# Mutating a minibinder against a mycobacterial NTF2 family protein

The target is a nuclear transport factor 2 (NTF2) family protein from Mycobacteriaceae, or possibly one domain of it. Its site consists of an exposed β-strand edge and the neighbouring helices and loops.

Target sequence: MSAEVNRALTLRFFDHWFSGRIDDALALVAEDFTFTVPGDPARFPLAGTYDRTGWTDMLARVGAVMPEGVSADILACVADDEQAVVVAHTFGTSRTGRRYDNDLCYVVRIADGRLASCREYLETIHANDVLAEGV

Starting binder, 68 residues: MRRYSVEIEADDDLGQVRASVTDEETGRIVASVFGIQYDPDDPESAARAVAKAEKKAAAHIEKLRENA

In the starting model, the binder's third strand ran along target P67 to A72, held by backbone hydrogen bonds. The binder's helix reached target E68, D73 and F91, while its second strand and the following loop met the target's L11 to R21 region.

All structures were computed, and each effect reported here reflects how a predicted interface scored, with nothing measured. Every round mutated the incumbent, meaning the best design so far. Mutations always refer to the binder.

## Round 1: S32->T

Binder S32, in the third strand, lay against target F18, hydrogen-bonded to S19 and paired its backbone with A72. Threonine was predicted to weaken binding severely, and the complex could no longer be modelled with confidence. Since threonine keeps the hydroxyl, its extra methyl group was the likely problem in a tight space.

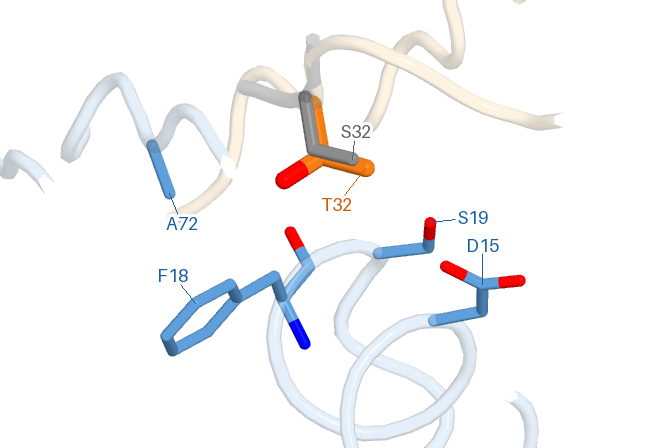
Binder S32->T overlaid on the incumbent's pose near target F18, S19 and A72, with the old side chain gray, the new one orange and target residues blue. Each close-up shows one of several predicted models, with close polar atoms joined by dashes; only those that persist from model to model count as bonds in the text.

## Round 2: G35->N + H60->A

G35, in the same strand, only grazed target M66, P67 and G69. H60, on the helix, touched target S71, D73 and F91 and hydrogen-bonded to D73. The pair scored far below the incumbent, with no reliable placement. Asparagine may have crowded the target loop, or alanine may have given up useful contacts, but the effects could not be separated.

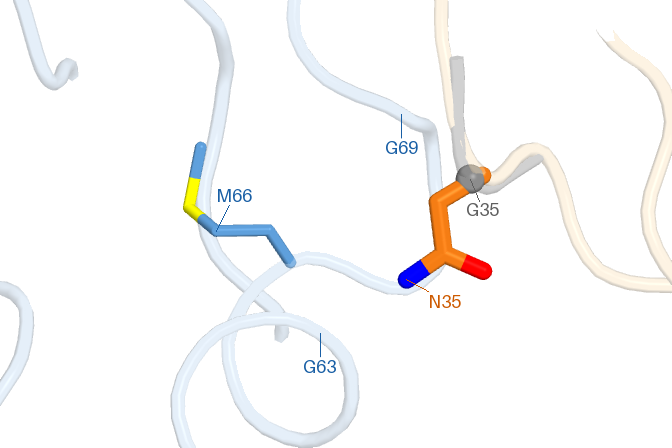
Binder G35->N overlaid on the incumbent's pose, beside target G63, M66 and G69.

## Round 3: I36->A

I36, further along the third strand, rested against target E68. Shortening it was predicted to impair binding badly and left the pose uncertain. Isoleucine favors strands and offers much more nonpolar surface than alanine, so it may have supported the binder's own fold as well as that contact.

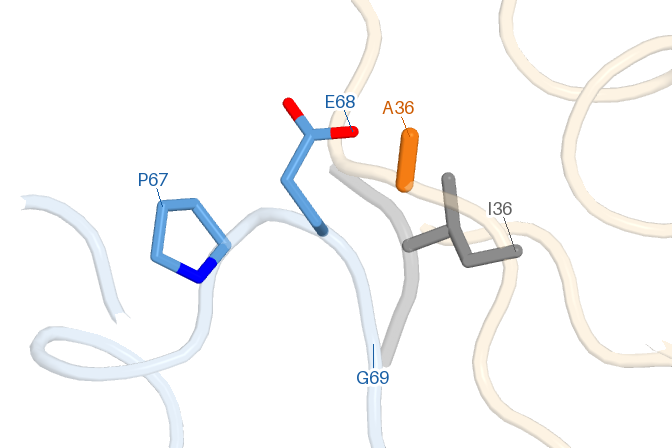
Binder I36->A overlaid on the incumbent's pose, with target P67, E68 and G69.

## Round 4: I29->R + H60->I

Loop residue I29 leaned on target D15, while H60 met target S71, D73 and F91. This variant fell far below the incumbent and gave no trustworthy complex. Arginine beside an aspartate looks attractive, but it replaced a compact nonpolar group, and isoleucine could not reproduce histidine's hydrogen bond to D73. Either mutation could have been responsible.

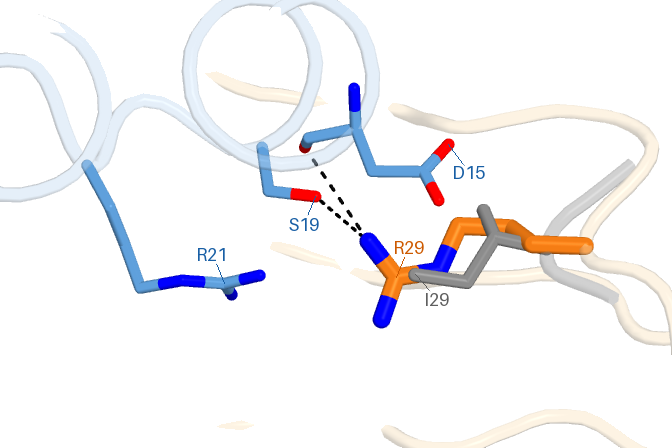
Binder I29->R near target D15, S19 and R21.

## Round 5: F34->S

F34, in the middle of the third strand, contacted target F18, G20 and V70 and shared backbone hydrogen bonding with V70. Predicted binding was much weaker with serine, and no dependable pose emerged. Serine can make the same backbone bonds, which suggests that the ring mattered by covering the hydrophobic surface of target F18 and V70.

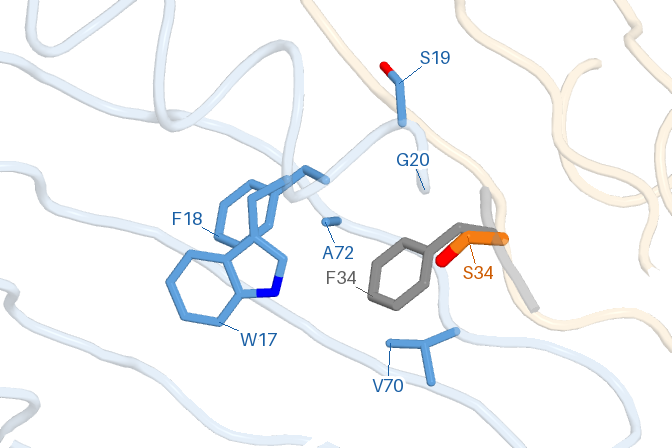
Binder F34->S overlaid on the incumbent's pose, facing target F18, G20 and V70.

## Round 6: Q37->S

Q37 lay against target P67 and made a backbone hydrogen bond to it. The serine variant scored far below the incumbent, its position on the target unresolved. Glutamine's longer side chain may have covered the proline ring and steadied this end of the strand pairing.

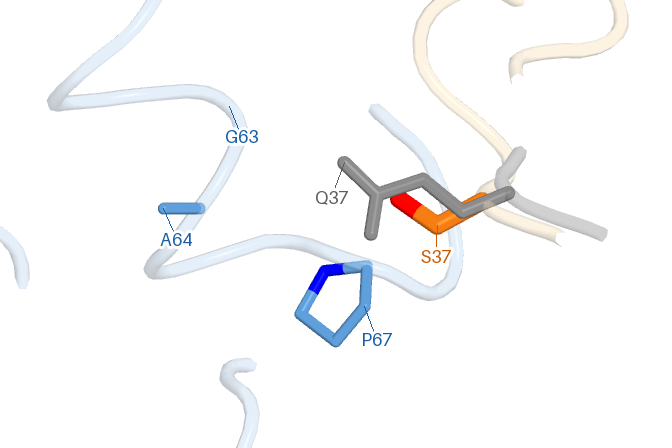
Binder Q37->S beside target G63, A64 and P67.

## Round 7: L14->K

L14 sat in a binder loop and had no lasting contact with the target. Lysine was predicted to strengthen binding, and this variant became the incumbent. K14 made no steady contact either, so the contacts do not explain the gain. It may have suited the loop, which follows a run of aspartates, or complemented the target's overall negative charge.

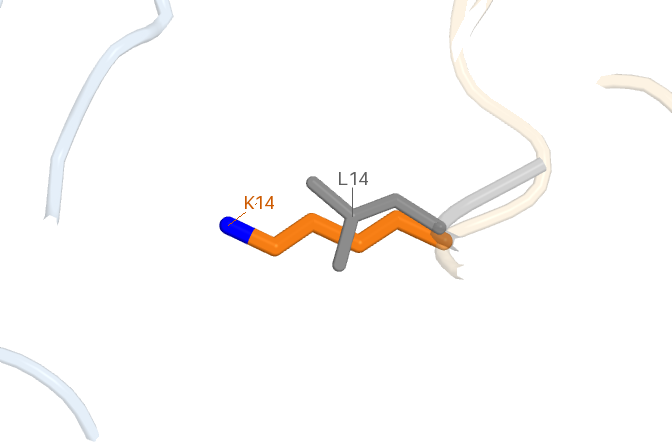
Binder L14->K, with no target residue close enough to be drawn.

## Round 8: V33->T

In the new incumbent, third-strand V33 only brushed target F18, V70 and S71. Threonine was predicted to weaken binding sharply, and the pose became unreliable. The two residues are nearly the same shape, so polarity was the likely cause. A hydroxyl may have been unwelcome where the strand meets the rest of the binder.

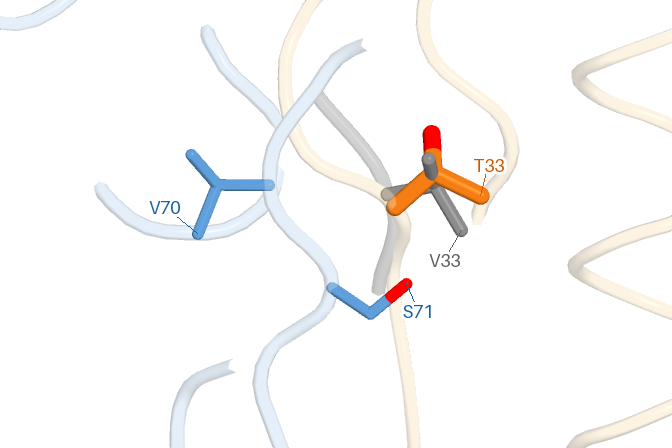
Binder V33->T overlaid on the incumbent's pose, next to target V70 and S71.

## Round 9: H60->F

By this point, helix residue H60 had a steady contact only with target F91. Phenylalanine scored far below it, without a credible docked arrangement. Pairing aromatic rings might seem natural, but target D73 lies alongside, and a purely nonpolar ring offers that carboxylate no partner.

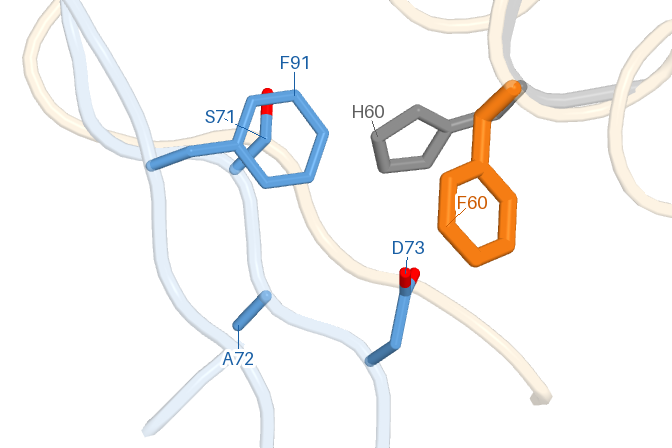
Binder H60->F overlaid on the incumbent's pose, near target S71, D73 and F91.

## Round 10: S32->H

S32 still touched target F18 and hydrogen-bonded to S19 and the A72 backbone. Histidine was predicted to impair binding greatly, and the binder could not be placed reliably. As with threonine, hydrogen-bonding ability apparently could not compensate for added bulk.

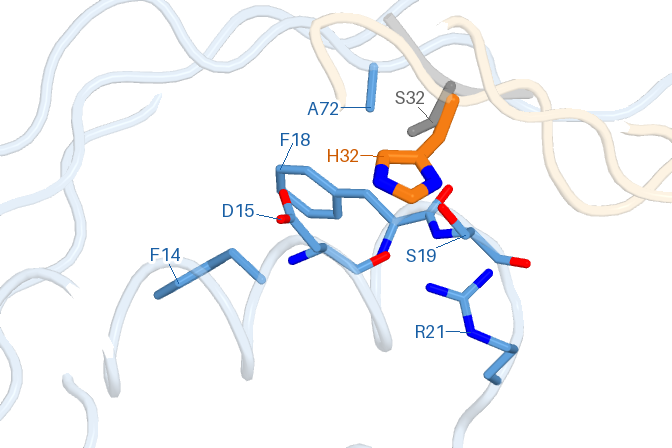
Binder S32->H overlaid on the incumbent's pose, among target D15, F18, S19 and A72.

## Round 11: H60->R

The mutation again replaced the histidine lying against target F91. Arginine scored above the incumbent and was carried forward with K14. R60 kept the F91 contact and formed a salt bridge with target D73, while binder V33 settled against target S71.

Arginine probably suited both neighbours, offering a long, flat side chain to the ring and a positive charge to the carboxylate. The alanine, isoleucine and phenylalanine tried earlier all lacked a polar group for D73, although only phenylalanine was tested alone.

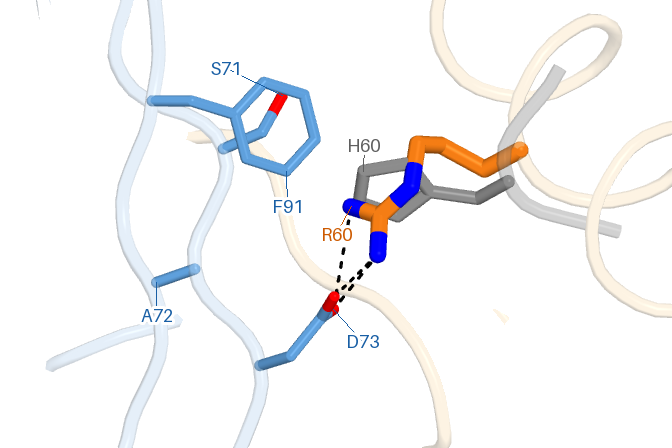
Binder H60->R with target S71, D73 and F91.

## Round 12: S32->T

This mutation returned in the K14 and R60 background, where S32 retained its contacts with target F18, S19 and A72. Once more it was predicted to weaken binding severely, with no convincing pose. The new salt bridge presumably did nothing to make room for a branched side chain.

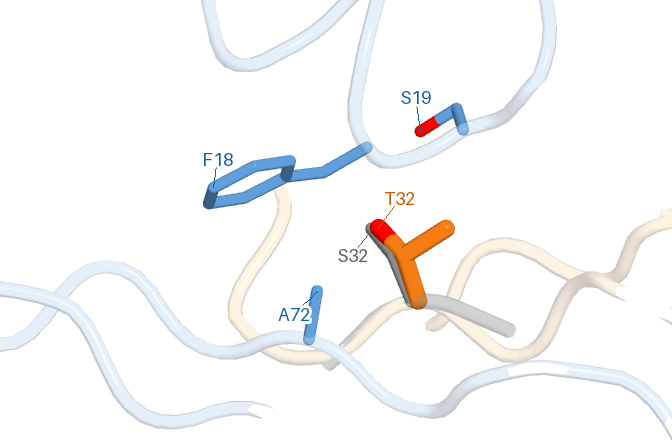
Binder S32->T overlaid on the incumbent's pose, by target F18, S19 and A72.

## Round 13: S32->P + G35->P

Both positions lay in the pairing strand, with S32 against target F18, S19 and A72, and G35 skimming M66, P67 and G69. The double mutant scored far below the incumbent and yielded no dependable complex. Proline lacks a backbone NH and fits poorly within β-strands, so either substitution could have disrupted the pairing.

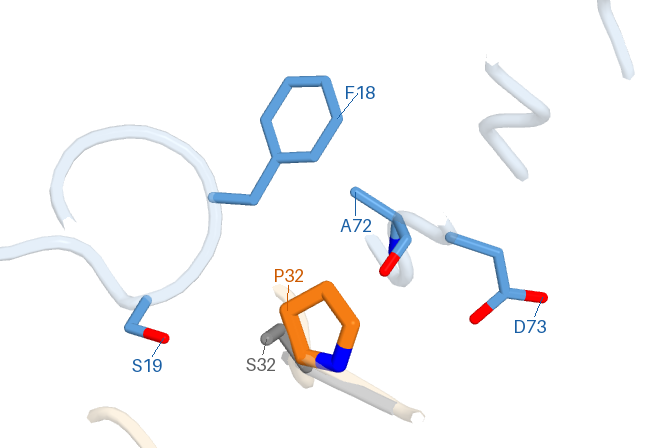
Binder S32->P overlaid on the incumbent's pose, near target F18, S19, A72 and D73.

## Round 14: V33->T

V33 now sat steadily against target S71, a conceivable partner for a hydroxyl. Threonine was again predicted to impair binding heavily, leaving the binder's placement in doubt. The same result in both backgrounds supported a preference for a nonpolar side chain here.

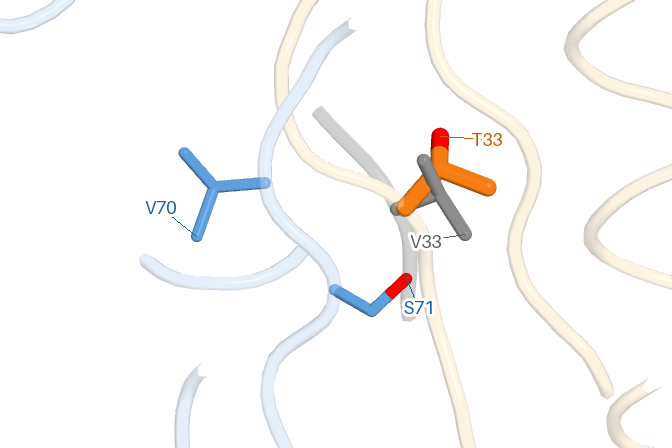
Binder V33->T overlaid on the incumbent's pose, with target V70 and S71.

## Round 15: S32->A

This mutation removed the hydroxyl from S32, which contacted target F18 and hydrogen-bonded to S19 and the A72 backbone. Alanine scored about level with the incumbent, so serine stayed. A32 touched F18 and S19 and kept the backbone bond to A72, losing only the hydrogen bond to S19. Together with the threonine and histidine results, this suggested that small size mattered more than polarity.

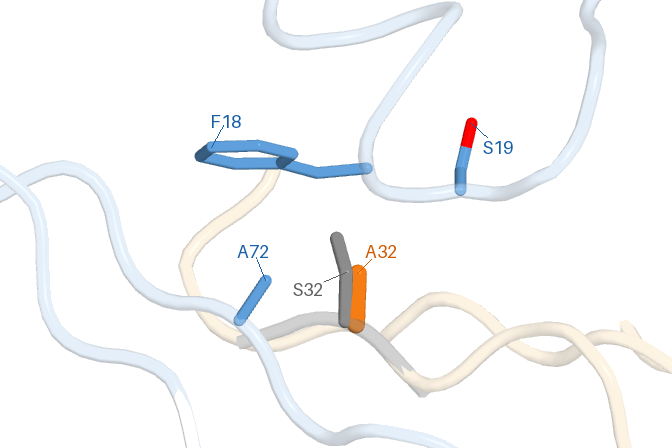
Binder S32->A beside target F18, S19 and A72.

## Round 16: R18->N + K52->L

Binder R18, in the second strand, lay over target S19, G20 and R21 and hydrogen-bonded to the G20 backbone. K52, on the helix, touched target E68 and formed a salt bridge with it. The pair was predicted to improve binding, and both mutations joined the incumbent.

N18 touched only target S19 and G20, and L52 kept the E68 contact without the salt bridge. Binder K56 gained a contact with E68, while S32 lost its hydrogen bond to target S19 and F34 its contact with G20. Those changes do not readily explain a gain. Asparagine may have relieved repulsion from target R21, or leucine may have stabilized the helix, but neither was tested alone.

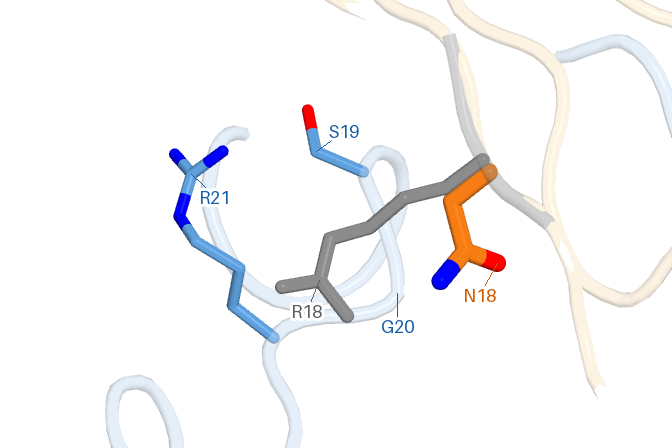
Binder R18->N near target S19, G20 and R21.

## Round 17: F34->Y

F34 now contacted target F18, V70 and A72, with its backbone still bonded to V70. Tyrosine left predicted binding essentially unchanged, and phenylalanine was retained. Y34 preserved those interactions and also reached target W17. Set beside the serine result, this suggested that the ring did the work and an added hydroxyl was merely tolerated.

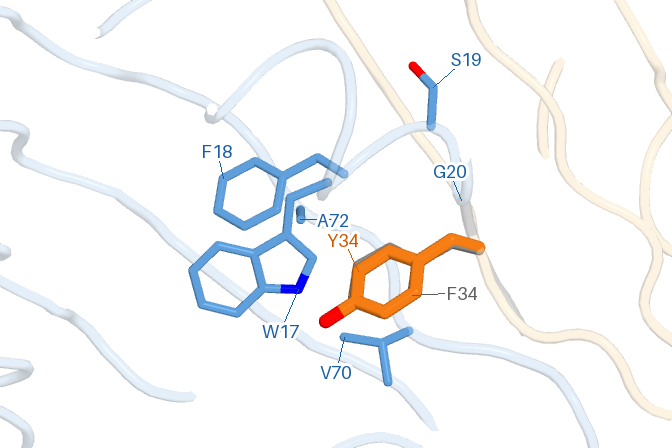
Binder F34->Y with target W17, F18, V70 and A72.

## The resulting design

The best design carried L14->K + R18->N + K52->L + H60->R. It scored far above the starting binder, and its interface was predicted with confidence.

Final sequence: MRRYSVEIEADDDKGQVNASVTDEETGRIVASVFGIQYDPDDPESAARAVALAEKKAAARIEKLRENA

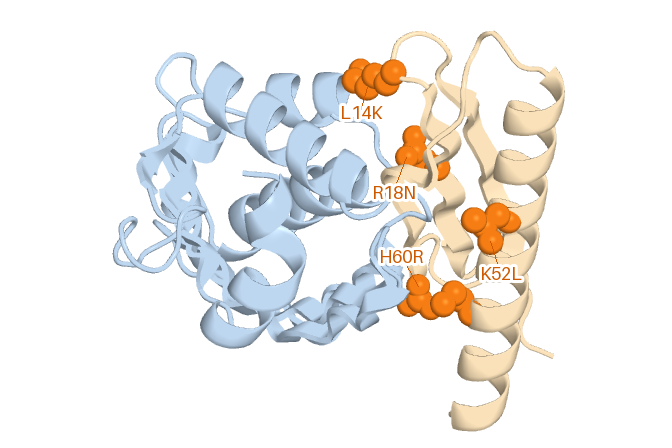
The final complex, with the target pale blue, the binder pale orange and side chains that differ from the start as orange spheres.

## What this target wants from a binder

The predictions favor an intact strand whose backbone pairs through binder positions 32, 34 and 37 with target A72, V70 and P67. Along it, they favor a small serine or alanine at 32, nonpolar valine at 33 and an aromatic ring at 34 against target F18 and V70. Isoleucine at 36 and glutamine at 37 were preferred to the shorter residues tried. Glycine at 35 is the cautious choice, since it was never mutated alone.

On the helix, the models favor arginine at 60, where it meets both target D73 and F91. Binder R28 and I29 held target D15 in the final model, though neither was tested separately. K14 helped without a steady contact, and N18 and L52 helped as a pair, which suggests that a salt bridge from position 52 to target E68 is dispensable.

The predictions argue against bulk or branching at 32, a hydroxyl at 33, shrinking 34, 36 or 37, prolines in the pairing strand, and a purely nonpolar ring at 60.